User: The target is a DUF982 domain-containing protein from Xanthobacteraceae.

Target sequence: MKSIDISRHTDFRPQPVQIRVGSEDIEVRSLNCAIDLIRSLRHDRLGNYAEMLLVQLEAAREPEQQAKAWTAFRTWSTACGLDAQIARAA

Starting nanobody, numbered sequentially: QVQLVESGGGSVQPGESLRLSCQASGRLSDFFLMAWYRQAPGKQRELVARIVGESNIKYGDSAWGRFTISRDNTRNTVYLQMTSLNVEDTAVYYCNGKIAYIEIPWRTEDYWGRGTQVTVSS

In silico complex, binder last:
């Protein structure tokens, strides 16, 4: 799989998140890719959570902030059913 | 009703270049994912290139290094620049777009163009 990753501000390189949208498996490898993904979606139902997540992602400048923002992105993707691994042991 | 219309196909010789265009009748920015697929006679449709948002790009194995997908929301157009074409690239090339709605569960709408023929022959 060949993907292009565009880092926005620093050398922050998180463990990539694999998400599933319909039949598409999408690899998200940077904060910029996460921001771009969320902005490209129709936000009819997410309301404030997706908007607050975007603010957090865009504001993350320091490594600790970036790590926290990445964790928030992973949590959001799992809650929305985007992660193929969200089906934990029931 | 959104429509995707491909253009730019045609006949070329091996080694030549070709640029495909896909025009959206609605707003291209409504699509979280745009892609090019191709289907050669007797083969299954396969991914050539995909762009999520404006910068998250994936290429199929046969296209990597030779083809470039790009997205111009201002012109409502997605492009596929193809270089170093060979006979095995002969296929109908289809434009695909997906609109994603953030719901629980997640919902998508799929849109396909009718295709444009690319023929590479000596």

Advisor: All structures here are modelled, so every effect on binding is a prediction, not a measurement.

User: I'm deciding whether to order the nanobody variant with Val52 to Ala and Thr108 to Arg. Is it predicted to bind better or worse than the starting sequence?

Advisor: Worse; predicted binding drops. Val52 in CDR2 rests against target Ile26, and Thr108 in CDR3 against target Val21. The variant has no reliable pose, so its contacts are unknown and neither swap can be singled out.

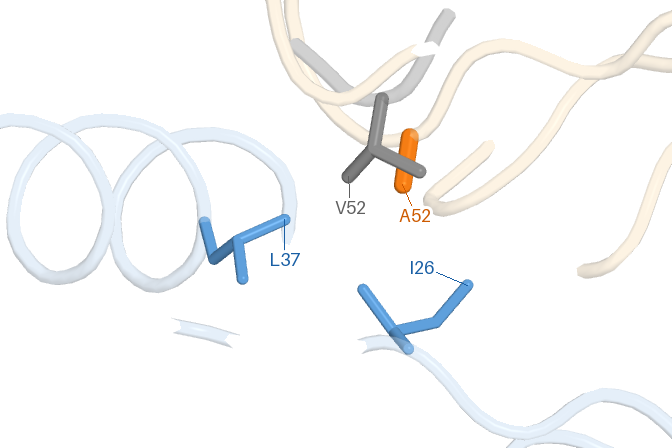
Val52 to Ala near target Ile26 and Leu37, with the old side chain gray, the new one orange and target residues blue. Here and below, any dashes link polar atoms that lie close in one sampled model; the discussion ignores those that don't recur across predictions.

User: Does Val52 to Ala with Glu54 to Thr bring about stronger binding?

Advisor: No; predicted binding roughly matches the parent sequence. Ala52 still reaches target Ile26. Thr54 keeps the backbone hydrogen bond to target Asp36 and adds its own, while binder Ser55 loses its bonds there, perhaps an even trade. Alanine's tolerance here casts suspicion on Arg108 in the previous variant.

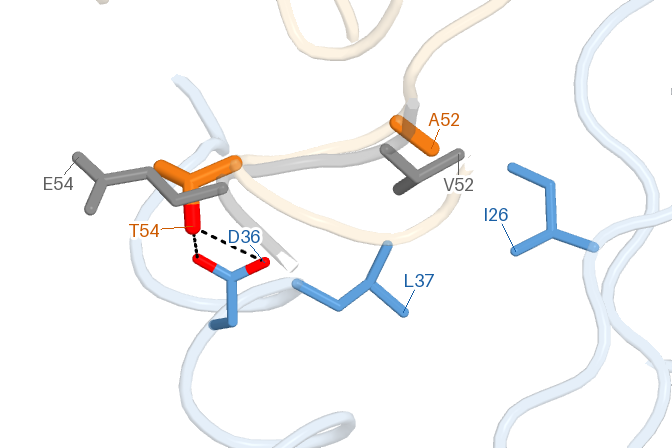
Val52 to Ala and Glu54 to Thr, with target Ile26, Asp36 and Leu37.

User: Does Ser55 to Arg reduce affinity for the target?

Advisor: No, it leaves predicted affinity about as is. Ser55 in CDR2 hydrogen-bonds to Asp36 on a target helix. Arginine forms a salt bridge there, touches target Ile6 and Asn32, and pairs backbones with Ile6. The cost of ordering a long, flexible side chain may offset these additions.

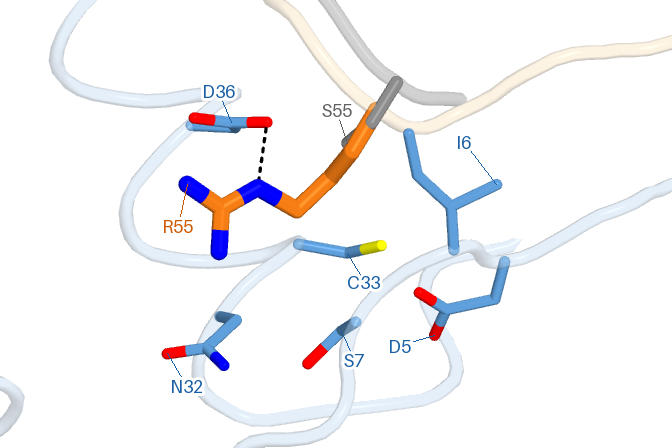
Ser55 to Arg, with target residues including Ile6, Asn32 and Asp36.

User: If you tried Glu103 to Tyr, what outcome would you anticipate?

Advisor: A predicted improvement, making this the parent sequence. Glu103 in CDR3 only grazes target Arg45 and Cys80, and tyrosine finds no consistent partner in this model, so local contacts don't explain the gain. Elsewhere, CDR2 picks up target Ile6 and Cys33, while CDR3 loses contacts with target Leu41 and Trp76.

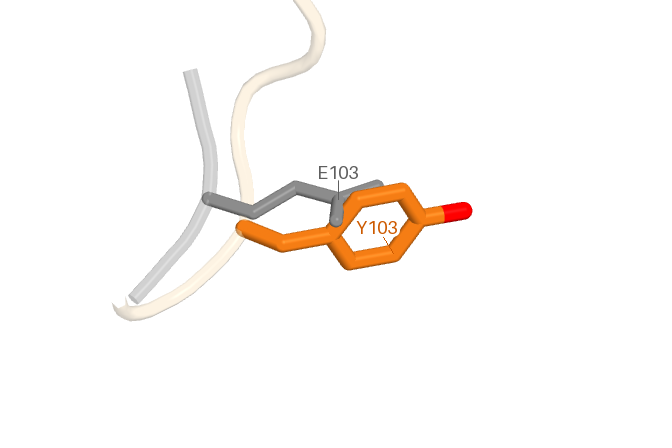
Glu103 to Tyr, with the old binder overlaid on the new pose and no target residue near enough to draw.

User: Would a Phe32 to Arg variant bind better or worse than this parent sequence?

Advisor: Worse; computed binding falls. Phe32 in CDR1 lies across target Val21, Ile26, Ser40 and Leu41, a mostly hydrophobic patch. Arginine keeps only Ser40, and a charged group is probably a poor cover for that greasy surface.

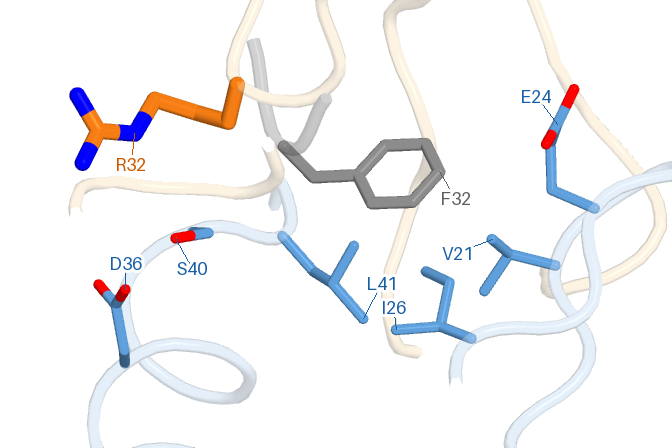
Phe32 to Arg, with target residues including Val21, Ile26, Ser40 and Leu41.

User: Does Gly53 to Gln strengthen binding?

Advisor: No, predicted binding weakens greatly. Gly53 in CDR2 just brushes Asp36 and Ser40 on the target helix. Glutamine presses against Asp36, while binder Glu54 loses its backbone bond to that residue and binder Asn56 leaves target Cys33. The loop may need glycine's small size or backbone freedom.

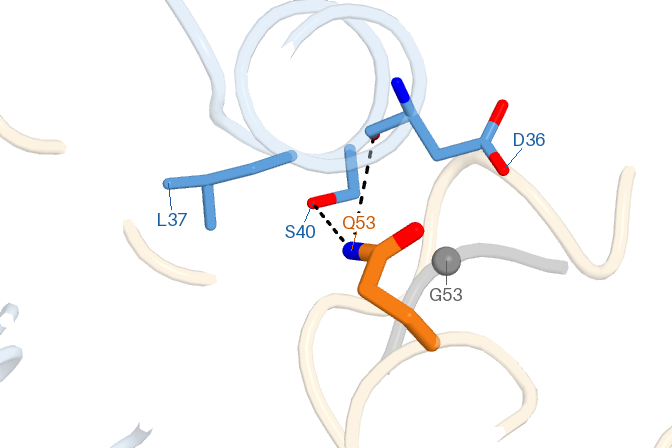
Gly53 to Gln, with target Asp36, Leu37 and Ser40.

User: Does Leu33 to Pro lower affinity?

Advisor: Yes, it lowers predicted affinity sharply. Both residues touch target Glu24 from CDR1, and the contacts do little to explain so large a drop. Proline lacks a backbone NH and restricts the chain, so it may strain the segment carrying binder Phe32.

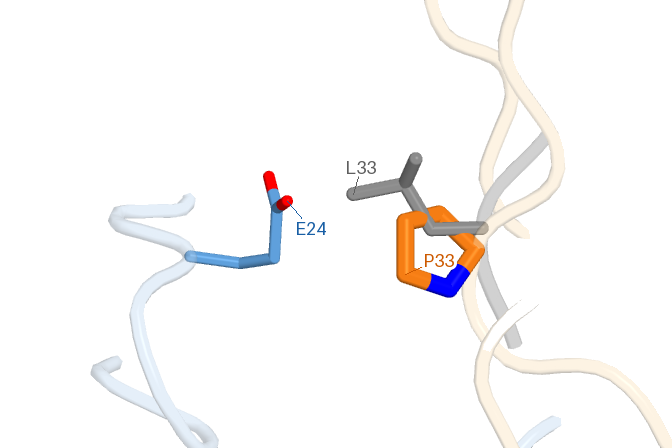
Leu33 to Pro beside target Glu24.

User: What would you anticipate from Gly53 to Asn?

Advisor: A predicted decline. The pose shifts, and asparagine only skims target Cys33 in place of glycine's light contact with Asp36 and Ser40. Binder Glu54 and Ser55 lose their backbone bonds to target Asp36 and Ile6. With both amides faring poorly, this turn seems to have little room for a side chain.

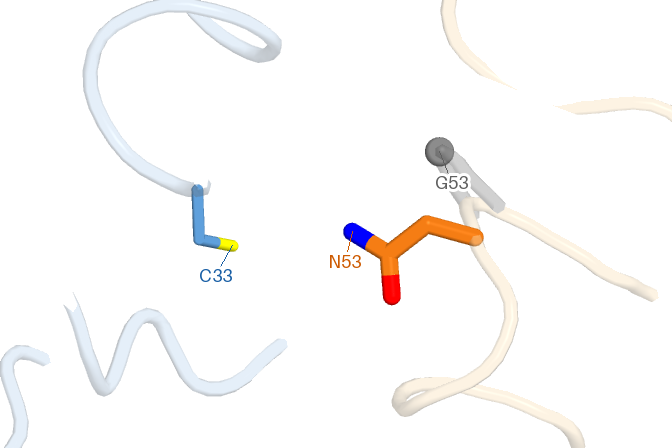
Gly53 to Asn near target Cys33, with the old binder overlaid on the new pose.

User: I'm considering ordering Lys98 to Val. Better or worse than the parent sequence?

Advisor: Far worse; predicted binding drops steeply. Lys98 in CDR3 forms a salt bridge with Glu24 on a target strand. Valine cannot, and touches target Val21 instead. The pose moves and several CDR2 hydrogen bonds disappear, suggesting that the charge pair helps hold the whole binder in register.

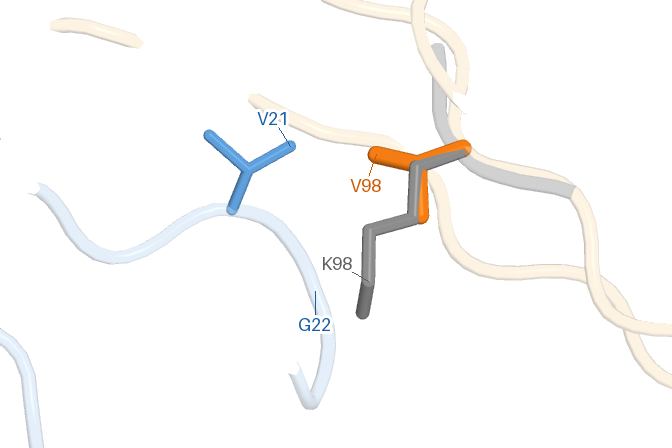
Lys98 to Val near target Val21 and Gly22, with the old binder overlaid on the new pose.

User: Does Arg50 to Ser give stronger binding?

Advisor: No; modelled binding stays about level. Arg50 in CDR2 makes a salt bridge with target Glu24 and a hydrogen bond to the backbone of target Asp25, and serine makes neither. Binder Lys58 takes over the Asp25 bond, which may compensate, and Lys98 remains available to Glu24.

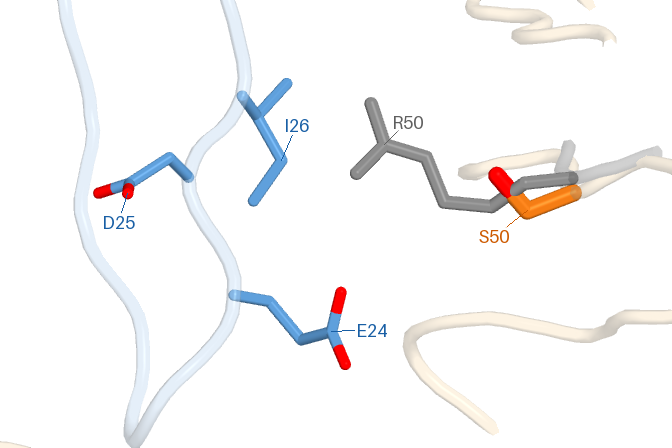
Arg50 to Ser, with target Glu24, Asp25 and Ile26.

User: Does Tyr101 to Asp reduce affinity?

Advisor: No, it raises predicted affinity, and the parent sequence now carries Asp101 alongside Tyr103. Tyr101 in CDR3 has no lasting target contact in the outgoing parent. Aspartate only brushes target Arg42, but binder Glu109 gains a salt bridge to that arginine and binder Ile102 regains target Leu41. Negative charge plausibly suits this arginine-bearing target loop.

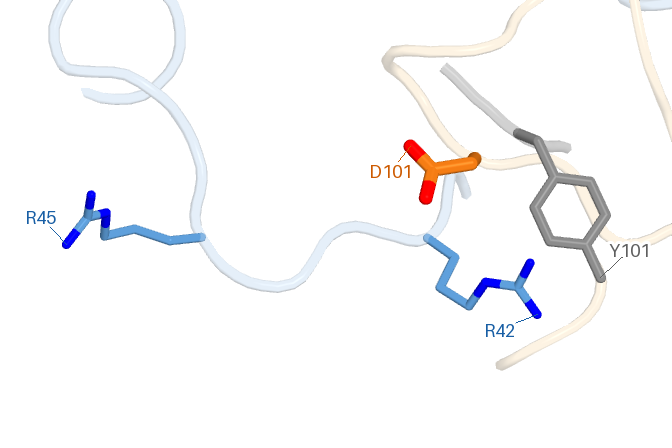
Tyr101 to Asp, with target Arg42 and Arg45.

User: If you tried Tyr103 to Asn together with Thr108 to Asn, what would you expect?

Advisor: A large predicted decline. In the current parent sequence, Tyr103 hydrogen-bonds to the backbone of target Arg45 and Gly47, and the shorter asparagine makes no regular contact. At 108, threonine's contact with target Val21 gives way to a faint one with Gly22. Either loss could be responsible.

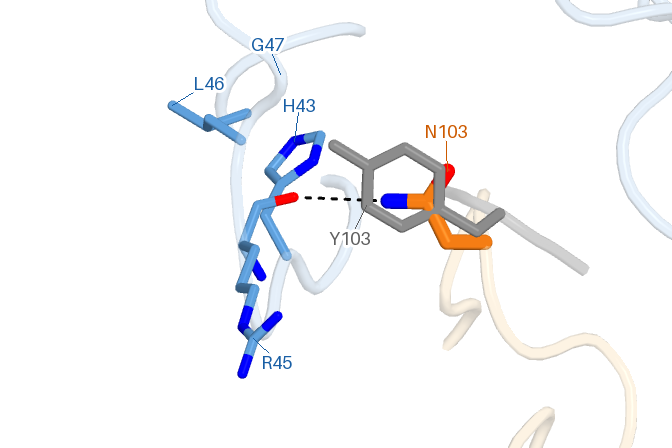
Tyr103 to Asn, with target His43, Arg45, Leu46 and Gly47.

User: Would an Ile57 to Asp variant bind better or worse?

Advisor: Worse; expected binding drops. Neither residue holds a steady target contact in this comparison, though earlier models put Ile57 of CDR2 against target Ile4 and Ile6, an unlikely home for a charge. Binder Arg50 also loses target Glu24 and Asp25, but losing those was tolerated before, so the cause is uncertain.

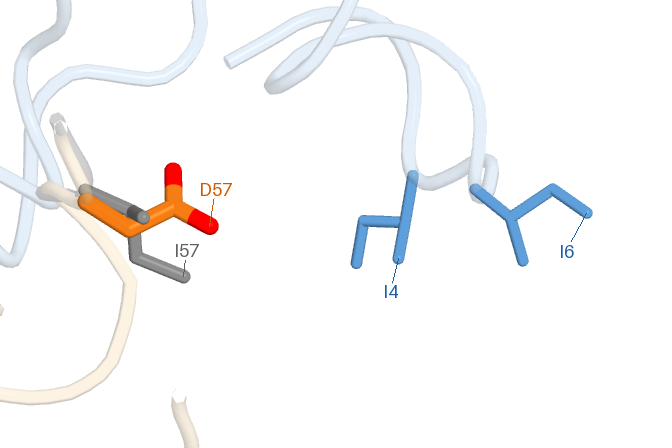
Ile57 to Asp near target Ile4 and Ile6.

User: Does Trp106 to Gly bring about tighter binding?

Advisor: No, predicted binding weakens. Trp106 in CDR3 now only grazes target Gly22, and glycine actually gains a backbone bond there. However, binder Ala100 and Ile102 lose their backbone bonds to target Arg42, and Ile102 leaves target Leu41. Tryptophan may be supporting the loop's shape, which glycine would loosen.

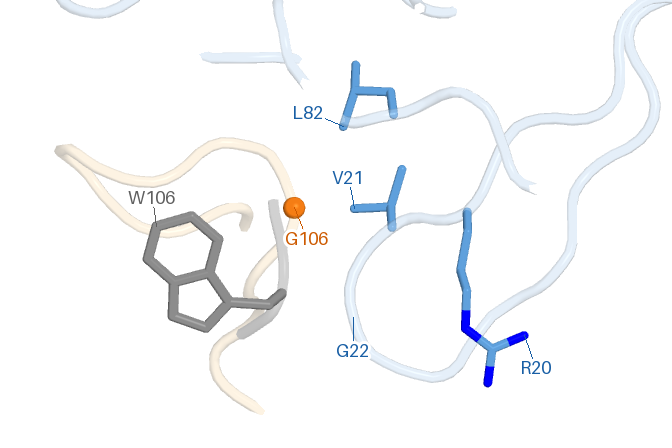
Trp106 to Gly, with target Arg20, Val21, Gly22 and Leu82.

User: Does Phe32 to Tyr cost any affinity?

Advisor: No, computed affinity is essentially unchanged. Tyrosine preserves the ring's contacts with target Val21, Ile26, Ser40 and Leu41, and adds a hydrogen bond to the Val21 backbone without evident benefit. Set beside the arginine result, this suggests that the aromatic ring is what matters.

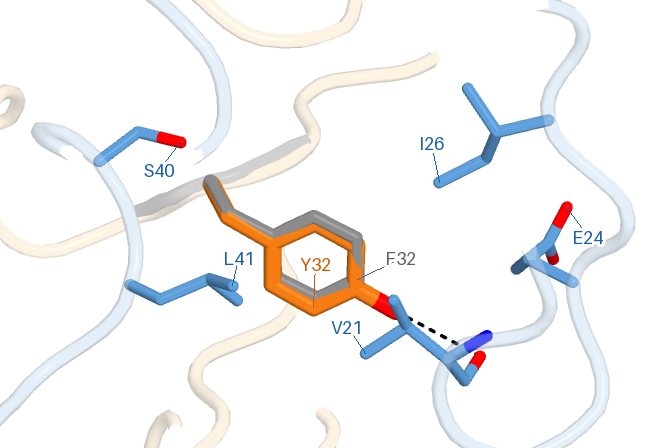
Phe32 to Tyr, with target Val21, Glu24, Ile26, Ser40 and Leu41.

User: What outcome would you anticipate from Glu54 to Lys with Lys58 to Leu?

Advisor: A predicted improvement, so both swaps join the parent sequence. Glu54 hardly meets target Asp36, whereas Lys54 lies against it and makes a backbone hydrogen bond, perhaps helped by removing a repulsion between like charges. Lys58 has no stable partner, while leucine settles against target Met1 and Ser3. Binder Leu47 also gains target Met1, and binder Ser55 gains target Ser7. Neither swap is tested alone, so the credit can't be divided.

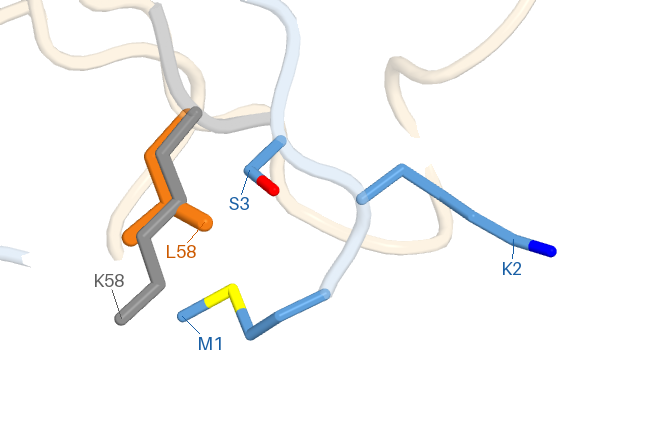
Lys58 to Leu, with target Met1, Lys2 and Ser3.

User: Which design comes out best overall?

Advisor: The one combining Glu54 to Lys, Lys58 to Leu, Tyr101 to Asp and Glu103 to Tyr. It is predicted to bind far better than the start, with a confidently modelled interface.

Its sequence: QVQLVESGGGSVQPGESLRLSCQASGRLSDFFLMAWYRQAPGKQRELVARIVGKSNILYGDSAWGRFTISRDNTRNTVYLQMTSLNVEDTAVYYCNGKIADIYIPWRTEDYWGRGTQVTVSS

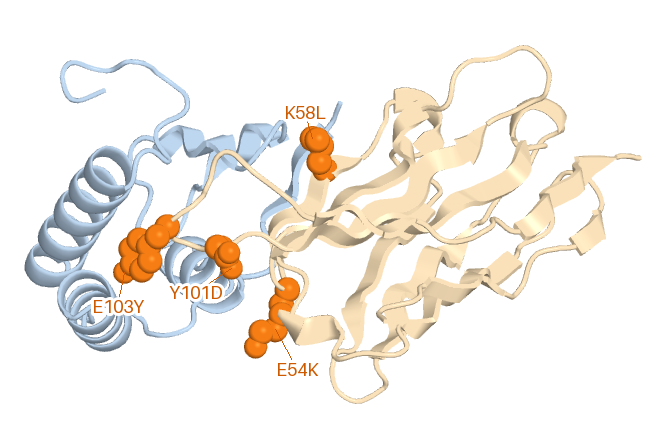
The whole final complex, with the target pale blue, the binder pale orange and side chains that differ from the start as orange spheres.

User: What does this target want from a binder?

Advisor: The predictions favor an aromatic ring at binder position 32, covering target Val21, Ile26 and Leu41, and lysine at 98, paired with target Glu24. Binder Arg50 reaches the same glutamate but appears replaceable.

In CDR2, they favor glycine at 53, isoleucine over aspartate at 57, and the combination of Lys54 beside target Asp36 with Leu58 against target Met1. Binder residues 55, 57 and 59 pair backbones with the target's N-terminal segment.

In CDR3, they favor aspartate at 101 near target Arg42, tyrosine at 103 reaching the target Gly47 backbone, and tryptophan over glycine at 106. Binder Ala100, Ile102 and Glu109 hold target Arg42. Thr108 meets target Val21 and is prudent to keep, though it is never changed alone.

The models argue against arginine on the hydrophobic patch, valine at 98, and swaps likely to disturb loop shape, such as proline at 33 or an amide at 53. Extra polar contacts alone, as with Arg55 or Tyr32, bring no predicted gain.